Side-chain swaps in a nanobody against a Streptomyces DUF4440 domain-containing protein

The nanobody covers a largely helical surface of its target, a DUF4440 domain-containing protein from Streptomyces. Leucines, alanines and a tryptophan lie there among acidic side chains from the helices and adjoining loops. All structures and binding outcomes here are computed predictions, not laboratory measurements.

Target sequence: MSDGHHDGGRDPAVDAAIEAELWLLDPEVRASPELTGALLHPGFHEFGASGRHWDRASIIASLAATPEPGARPFAVSHLKGVRLAPDLVHLTFDTESNGRRAHRSSLWRRDTEGGDWLLYFHQATPFGDTDR

Starting binder: EVQLLESGGGEVQPGGSLRLSCAASGFTVSSYWMSWYRQAPGKQREWVSVINIGGTQIYAESVKGRFTISRDNAKNTLYLQMSSLRAEDTAVYYCARRILRSYGQLYFSWGQGTLVTVKP

The predicted pose of the binder on its target:
């Protein structure tokens, strides 16, 4: 344990991607096809916690079809971001919601200089604590 | 220190127009998703409009076609142009920016709000 590096708060691209990721985790945003759609790259896909593959259209429809106005927001921890290329940011973080935990990886792309960072790929890997 | 100051509210007749302003300090508005929220008496606060970093404008269904969000980067100011105002638009309007806190908790920075009253 010797890594004292904290770089996510100083790179504007990483900060922009983190803000966008946190928007996607907000229940109010997830319930809105307009807001969700504004955050997803046209080529977006993800491997969800269940192993299911989602694309942009299917995830927007799924989130809109499962309204949970009282749903708890995701609790986010261990959020790190690295700018891998001028147009590519990689975020890793953990979430907890309704007792379910996952390690998450997101790739954010910016196809046009000065444009928006859009989520290109996401993967969730469920994990548990030792409980015996 | 992050500060947001809303202004431009007032009384207006149905069908009228107002422009709200939000002067920001302590950060650059074009580096964040900026939003307007409103809260009518006895109601929960609700999002109205968002402008993302690239300038894409997103609206709640109830205000589409009537409200326009914009920003002036030179003045570090967010705007909400409201037209065709209706009685249900009566509310305190808030400018907001999301912030990440330690341990992943999510908070908004909010202004004090500006009151818009649409007369019956």
């Amino acid at each position: 344990m010797s890594d004292g590096h904290h770089d996510g708060g100083r790179d504007p691209a990483v900060d922009a991607a983190i803000e966008a990721e946190l928007w996607l985790l907000d229940p109010e945003v997830r319930a809105s096809p307009e807001l969700t759609g504004a955050l997803l790259h046209p080529g977006f896909h993800e491997f969800g916690a269940s192993g299911r593959h989602w694309d942009r259209a299917s995830i927007i429809a799924s989130l809109a079809a499962t309204p949970e106005p009282g749903a708890r927001p995701f609790a986010v921890s261990h959020l790190k971001g690295v700018r891998l290329a001028p147009d590519l940011v990689h975020l890793t973080f953990d979430t907890e919601s309704n007792g379910r935990r996952a390690h998450r990886s997101s790739l954010w792309r910016r196809d046009t200089e000065g444009g928006d960072w859009l989520l290109y790929f996401h993967q969730a890997t469920p994990f548990g604590d030792t409980d015996r | 220190e992050v500060q947001l100051l809303e202004s431009g509210g007032g009384e207006v007749q149905p069908g009228g127009s107002l422009r709200l302003s939000c002067a920001a300090s302590g950060f650059t508005v074009s580096s964040y998703w900026m939003s307007w929220y409103r809260q009518a008496p006895g109601k929960q606060r609700e999002w109205v409009s968002v402008i993302n970093i690239g300038g894409t404008q997103i609206y709640a269904e109830s205000v589409k076609g009537r409200f326009t969000i914009s920003r002036d980067n030179a003045k570090n100011t967010l705007y909400l142009q409201m037209s065709s105002l209706r009685a249900e638009d009566t509310a305190v309007y808030y400018c907001a920016r999301r912030i990440l806190r330690s341990y992943g908790q999510l908070y908004f920075s909010w202004g004090q709000g500006t009151l818009v009253t649409v007369k019956p």

Numbering is sequential along each chain and follows no antibody scheme. The binder meets the target with its framework and three loops, CDR1 to CDR3. Each variant is built from and compared with the parent, meaning the best design so far, and its swaps carry forward only if it improves on that parent.

1. Modeling suggests that, with Tyr32Asn in CDR1 and Arg98Lys in CDR3, the binder loses affinity. In the parent, Tyr32 rests against target Glu19, while Arg98 lies on target Trp23 and forms a salt bridge with target Asp26. The variant cannot be placed reliably, so its contacts are unknown.

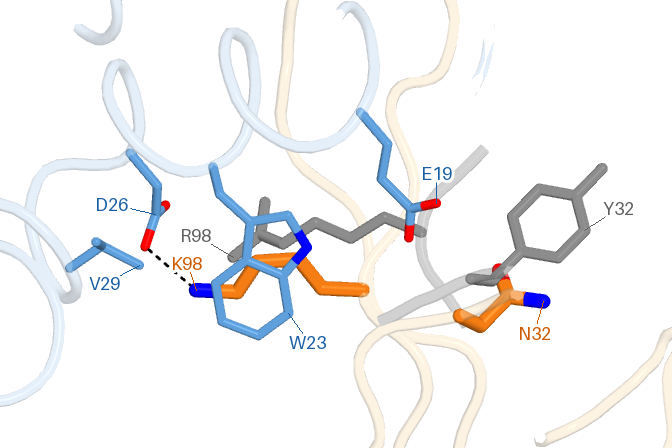
Arg98Lys and Tyr32Asn, with old side chains gray, new ones orange, and target Glu19, Trp23 and Asp26 blue. Each close-up shows one of several predicted models, with close polar atoms joined by dashes; some don't hold up in repeat predictions, and the text doesn't count them.

2. Tyr32His with Arg98Lys is predicted to be affinity-enhancing. His32 hydrogen-bonds to target Glu19 and Lys98 keeps the arginine's contacts, although binder Gly54 loses its backbone hydrogen bond to target Asp116. Only position 32 differs from variant 1, so histidine outperforms asparagine here, perhaps because its ring better positions a donor toward the carboxylate. This becomes the parent.

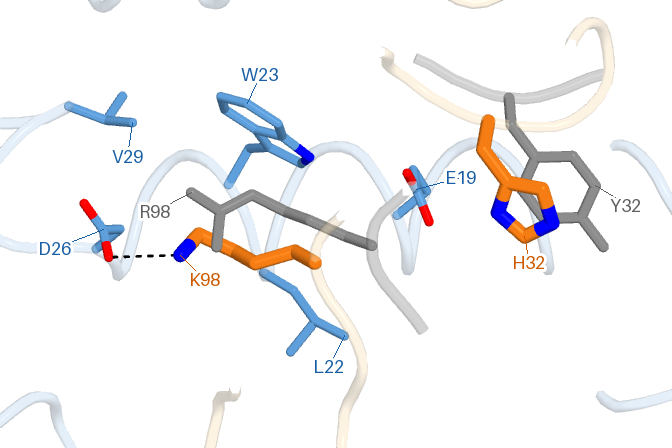
Arg98Lys and Tyr32His beside target Glu19, Trp23 and Asp26.

3. As far as predicted binding goes, His32Tyr with Lys98Leu is strongly detrimental. Tyr32 holds no stable contact, and the binder shifts. Leu98 touches target Glu19 and Trp23 but has no charge to pair with Asp26. Losing both the histidine's hydrogen bond and the salt bridge plausibly explains the drop.

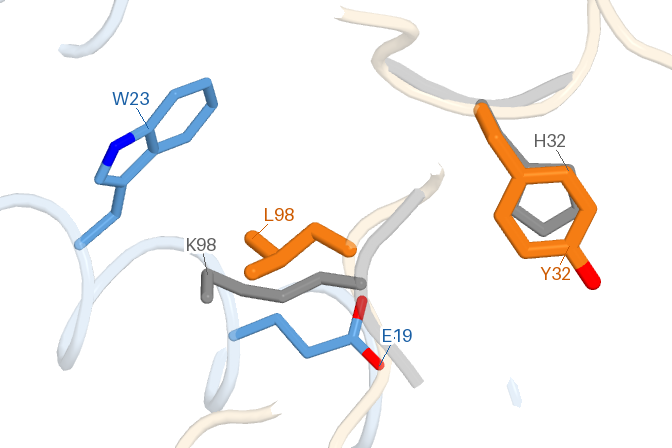
Lys98Leu and His32Tyr near target Glu19 and Trp23, with the old binder laid onto the new pose.

4. After Thr56Ser in CDR2 and Gly104Leu in CDR3, the binder is expected to roughly match the parent's affinity. Serine retains a hydroxyl and the hydrogen bond to target Asp116. Position 104 loses its backbone bond to target Val76, possibly offset by added contacts from binder Asn52 and Gly54 to target Asp116. The parent stays.

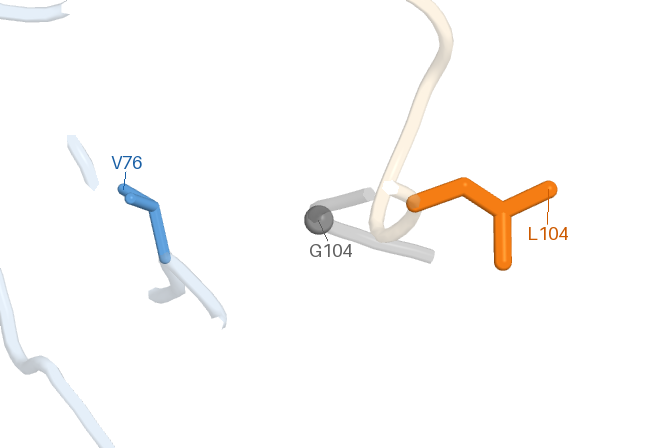
Gly104Leu beside target Val76.

5. The prediction for Ile58Val in CDR2 with Lys98Arg is a decline in affinity. Arg98 keeps the lysine's contacts. The shorter Val58 still meets target Glu34 and Leu35 but no longer reaches Ala38, and binder Trp47 parts from target Glu34, suggesting that thinner packing is the cost.

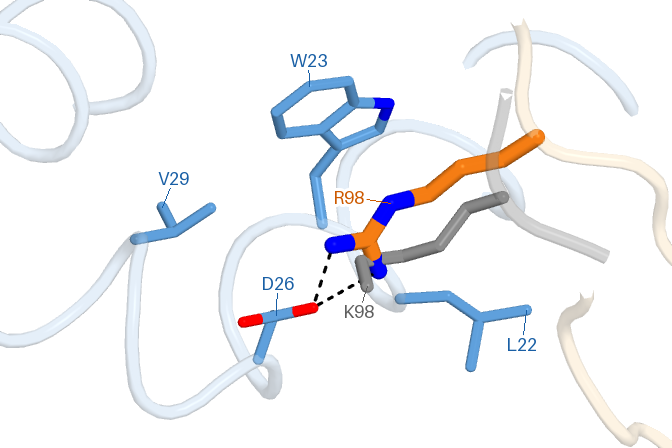
Lys98Arg with target Leu22, Trp23, Asp26 and Val29.

6. Modeling suggests that, with Trp33Val in CDR1 and Lys98Arg, the binder loses much of its affinity. The parent's Trp33 spans target Glu19, Trp23 and Leu39, an area valine probably cannot cover. No dependable model of the complex is available to confirm this.

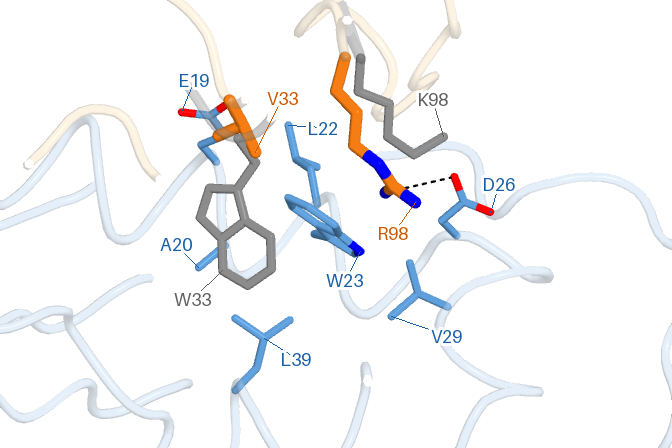
Trp33Val and Lys98Arg among target Glu19, Trp23, Asp26 and Leu39.

7. Trp33Val, Tyr59Ser in CDR2 and Leu106His in CDR3 are together predicted to be sharply affinity-reducing. In the parent, Tyr59 only grazes target Glu34, while Leu106 makes a nonpolar contact with target Leu22. The new arrangement is uncertain, but removing the binder's tryptophan is again a likely contributor.

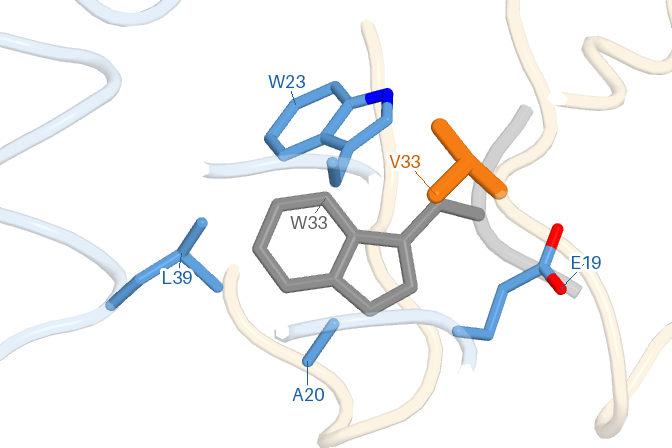
Trp33Val facing target Glu19, Ala20, Trp23 and Leu39.

8. For computed binding, Trp33Asp with Leu106Tyr is highly detrimental. No clear binding position emerges. Aspartate would trade broad aromatic packing for a negative charge near target Glu19, and tyrosine might crowd target Leu22.

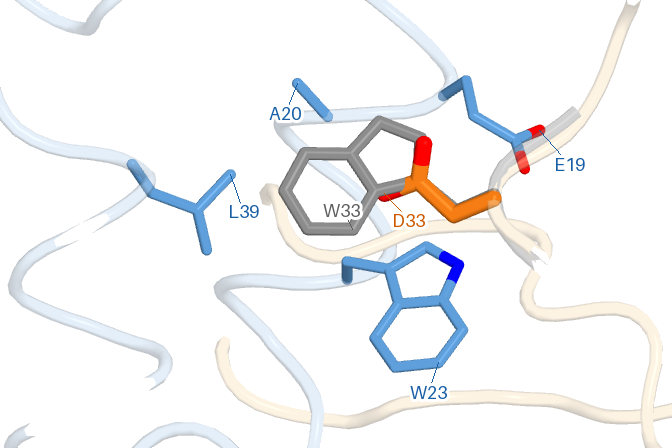
Trp33Asp near target Glu19, Trp23 and Leu39, with the variant laid onto the parent's pose.

9. After His32Trp and the CDR2 swap Gly54Leu, the binder is expected to show a large loss in affinity. The parent's His32 bonds to target Glu19, and its Gly54 just brushes target Asp116. Both swaps add bulk that may fit poorly, though the variant's placement is unresolved.

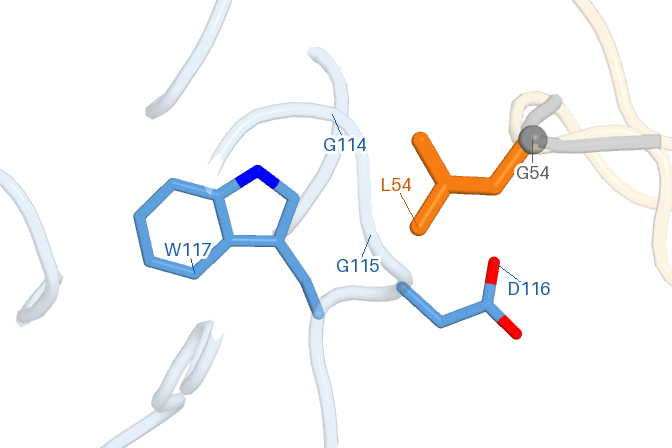
Gly54Leu by target Gly114 to Trp117, with the variant laid onto the parent's pose.

10. The prediction for Val50Ala with Ile58Phe, both in CDR2, is a steep decline in affinity. Val50 sits against target Trp23 and Leu35, and Ile58 against target Glu34, Leu35 and Ala38. Shrinking one and enlarging the other may spoil this hydrophobic fit, but the new contacts cannot be assigned.

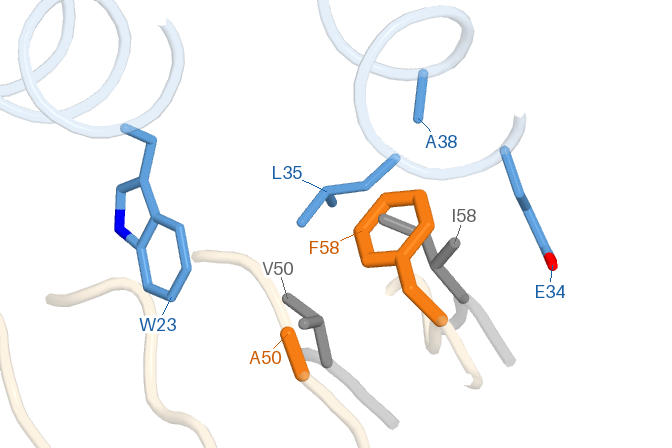
Ile58Phe and Val50Ala with target Trp23, Glu34, Leu35 and Ala38.

11. Modeling suggests that, with Thr56Tyr, Gly104Leu and the neighboring Gln105Tyr, the binder loses affinity. Tyr56 gives up the hydrogen bond to target Asp116, Leu104 loses the backbone bond to target Val76, and Tyr105 finds no lasting partner. The binder shifts, separating its Trp33 from target Glu19. Since variant 4 tolerates Gly104Leu, the tyrosines are the likelier cause.

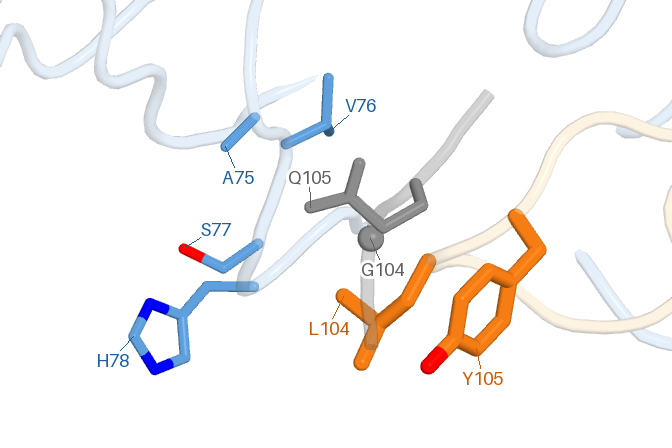
Gly104Leu and Gln105Tyr alongside target Ala75 to His78.

12. Ile58Val with Lys98Ile is predicted to be strongly affinity-reducing. The complex is too uncertain to read, but isoleucine cannot replace the salt bridge to target Asp26. Variant 5 differs only in having arginine at 98 and suffers less, which supports a role for positive charge there.

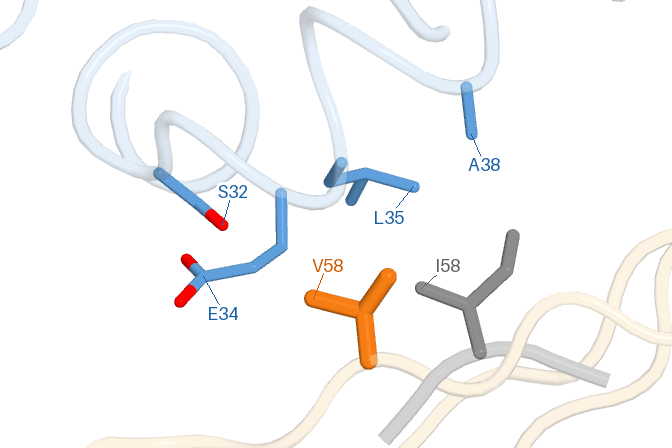
Ile58Val near target Ser32, Glu34, Leu35 and Ala38.

13. As far as predicted binding goes, Arg101Thr with Tyr103Arg in CDR3 is highly beneficial. Neither position contacts the target consistently, before or after, so direct contacts do not explain the gain. Elsewhere, binder Leu106 now reaches target Leu25 and Val76, and binder Phe108 reaches target Trp23, suggesting that the loop settles differently. This becomes the parent.

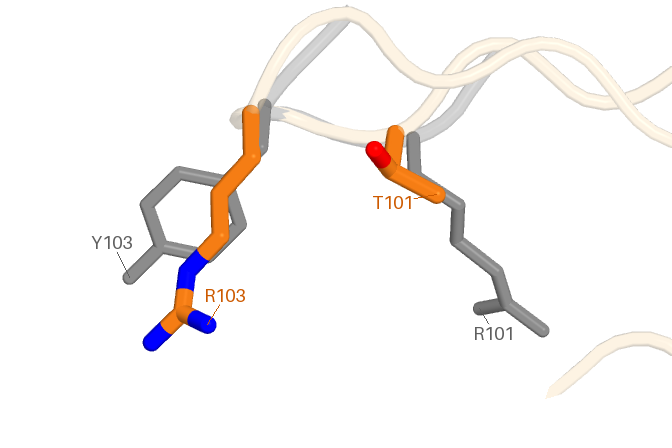
Arg101Thr and Tyr103Arg, with no target residue near enough to draw.

14. After Gly54Leu and Gly104Ser, the binder is expected to fall far below the parent's affinity. Leu54 gains contact with target Gly115 and a backbone bond to Asp116, but Ser104 loses the backbone bond to target Val76. Binder Ile53, Leu106 and Phe108 also lose some packing. One or both glycines may permit loop shapes that these replacements disfavor.

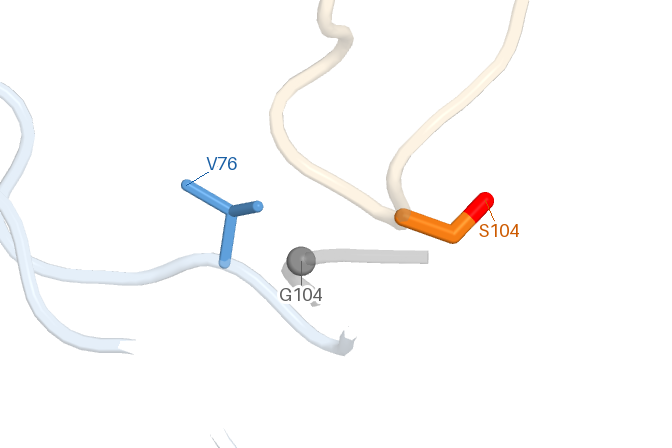
Gly104Ser next to target Val76.

15. The prediction for Asn52Arg with Thr56Lys, both in CDR2, is a large decline in affinity. Both positions exchange hydrogen bonds to target Asp116 for salt bridges, and Arg52 also bonds to the backbone of target Trp117. These apparently favorable contacts do not explain the result, though crowding two positive charges around one carboxylate may be costly.

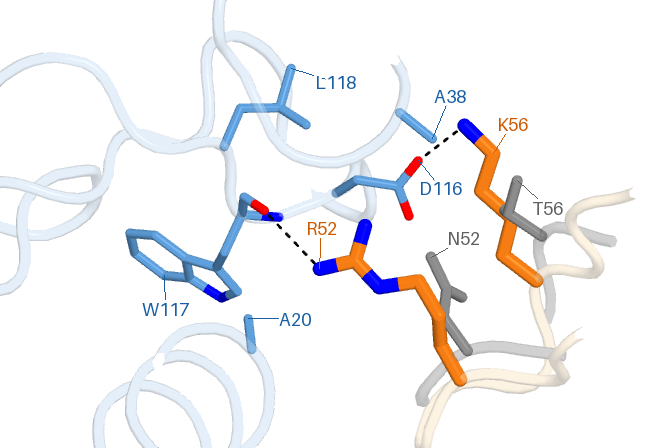
Asn52Arg and Thr56Lys around target Ala38, Asp116 and Trp117.

16. Modeling suggests that, with Val50Tyr and Gln105Arg, the binder loses a great deal of affinity. No trustworthy placement is found. The parent's Gln105 has no regular target partner, so suspicion falls on tyrosine overfilling the space beside target Trp23 and Leu35.

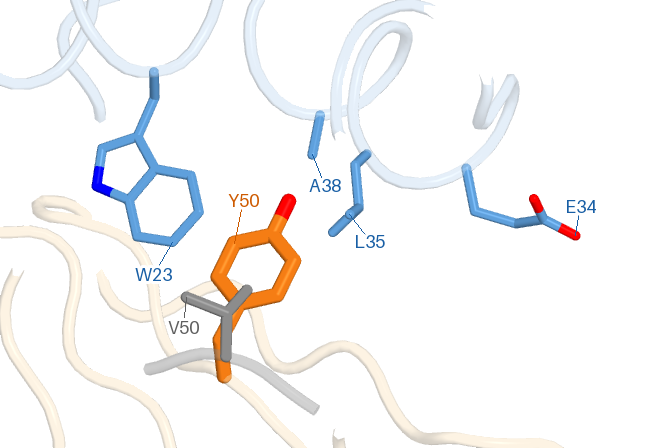
Val50Tyr facing target Trp23, Glu34, Leu35 and Ala38.

17. Ile53Asn in CDR2 with Phe108Tyr in CDR3 is predicted to be affinity-reducing. Ile53 lies against target Ala16 and Glu19, whereas asparagine only skims Ala16. Tyr108 adds a hydrogen bond to target Asp26 but leaves Trp23, and binder Leu106 leaves target Val76. The new bond apparently does not repay the lost packing.

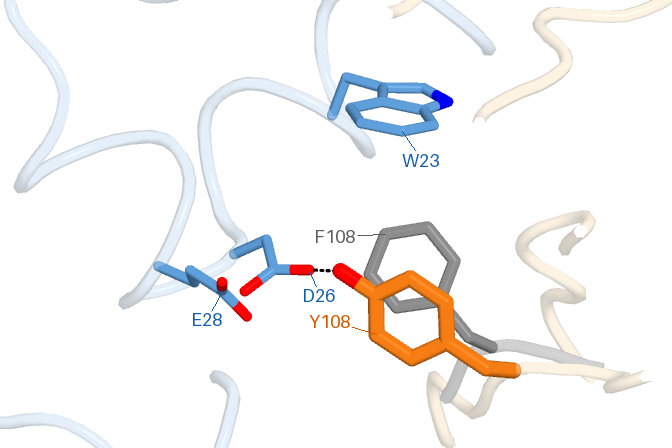
Phe108Tyr beside target Trp23, Asp26 and Glu28.

18. For computed binding, the combination of Asn52Arg, Ile53Val and Lys98Arg is beneficial. Arg52 forms a salt bridge with target Asp116 and hydrogen-bonds to the target backbone at Ala38 and Trp117. Arg98 pairs with target Glu28 as well as Asp26, while Val53 makes little contact. The binder shifts, so its Tyr37 gains a hydrogen bond to target Glu28 as its His32 and Trp33 lose theirs to target Glu19. Arginine's ability to engage several partners may outweigh the losses, but no swap is isolated. All three carry forward.

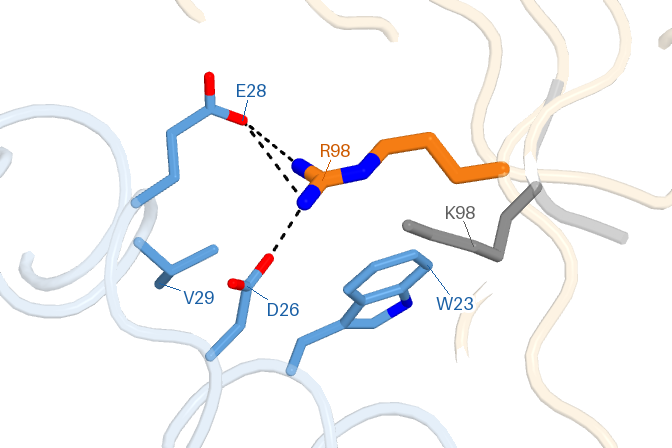
Lys98Arg near target Trp23, Asp26 and Glu28, with the old binder laid onto the new pose.

Variant 18 is the best overall, with a confidently modeled interface and far better predicted binding than the start. Its net swaps are Tyr32His, Asn52Arg, Ile53Val, Arg101Thr and Tyr103Arg.

Final binder: EVQLLESGGGEVQPGGSLRLSCAASGFTVSSHWMSWYRQAPGKQREWVSVIRVGGTQIYAESVKGRFTISRDNAKNTLYLQMSSLRAEDTAVYYCARRILTSRGQLYFSWGQGTLVTVKP

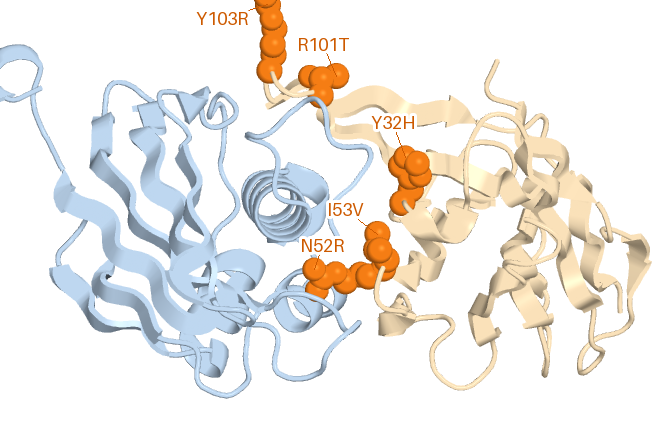
The final complex, with the target pale blue, the binder pale orange and side chains that differ from the start as orange spheres.

The predictions favor a closely fitted hydrophobic center. Binder Trp33 covers target Trp23 and Leu39, binder Trp47, Val50 and Ile58 gather around target Leu35, and binder Leu100 and Leu106 meet target Leu22 and Trp23. Around this center, they favor partners for the target's acids: a positive side chain at binder position 98 for target Asp26, binder Tyr37 for target Glu28, and a hydrogen-bond donor at 52 with a small hydroxyl side chain at 56 for target Asp116. Binder Thr101 and Arg103 are favored as a pair, apparently acting indirectly.

Because the swaps come in groups, the cautions about single positions are inferences. The predictions argue against small replacements for binder Trp33, an uncharged residue at 98, resizing 50 or 58, leucine at 54, and positive charges at both 52 and 56.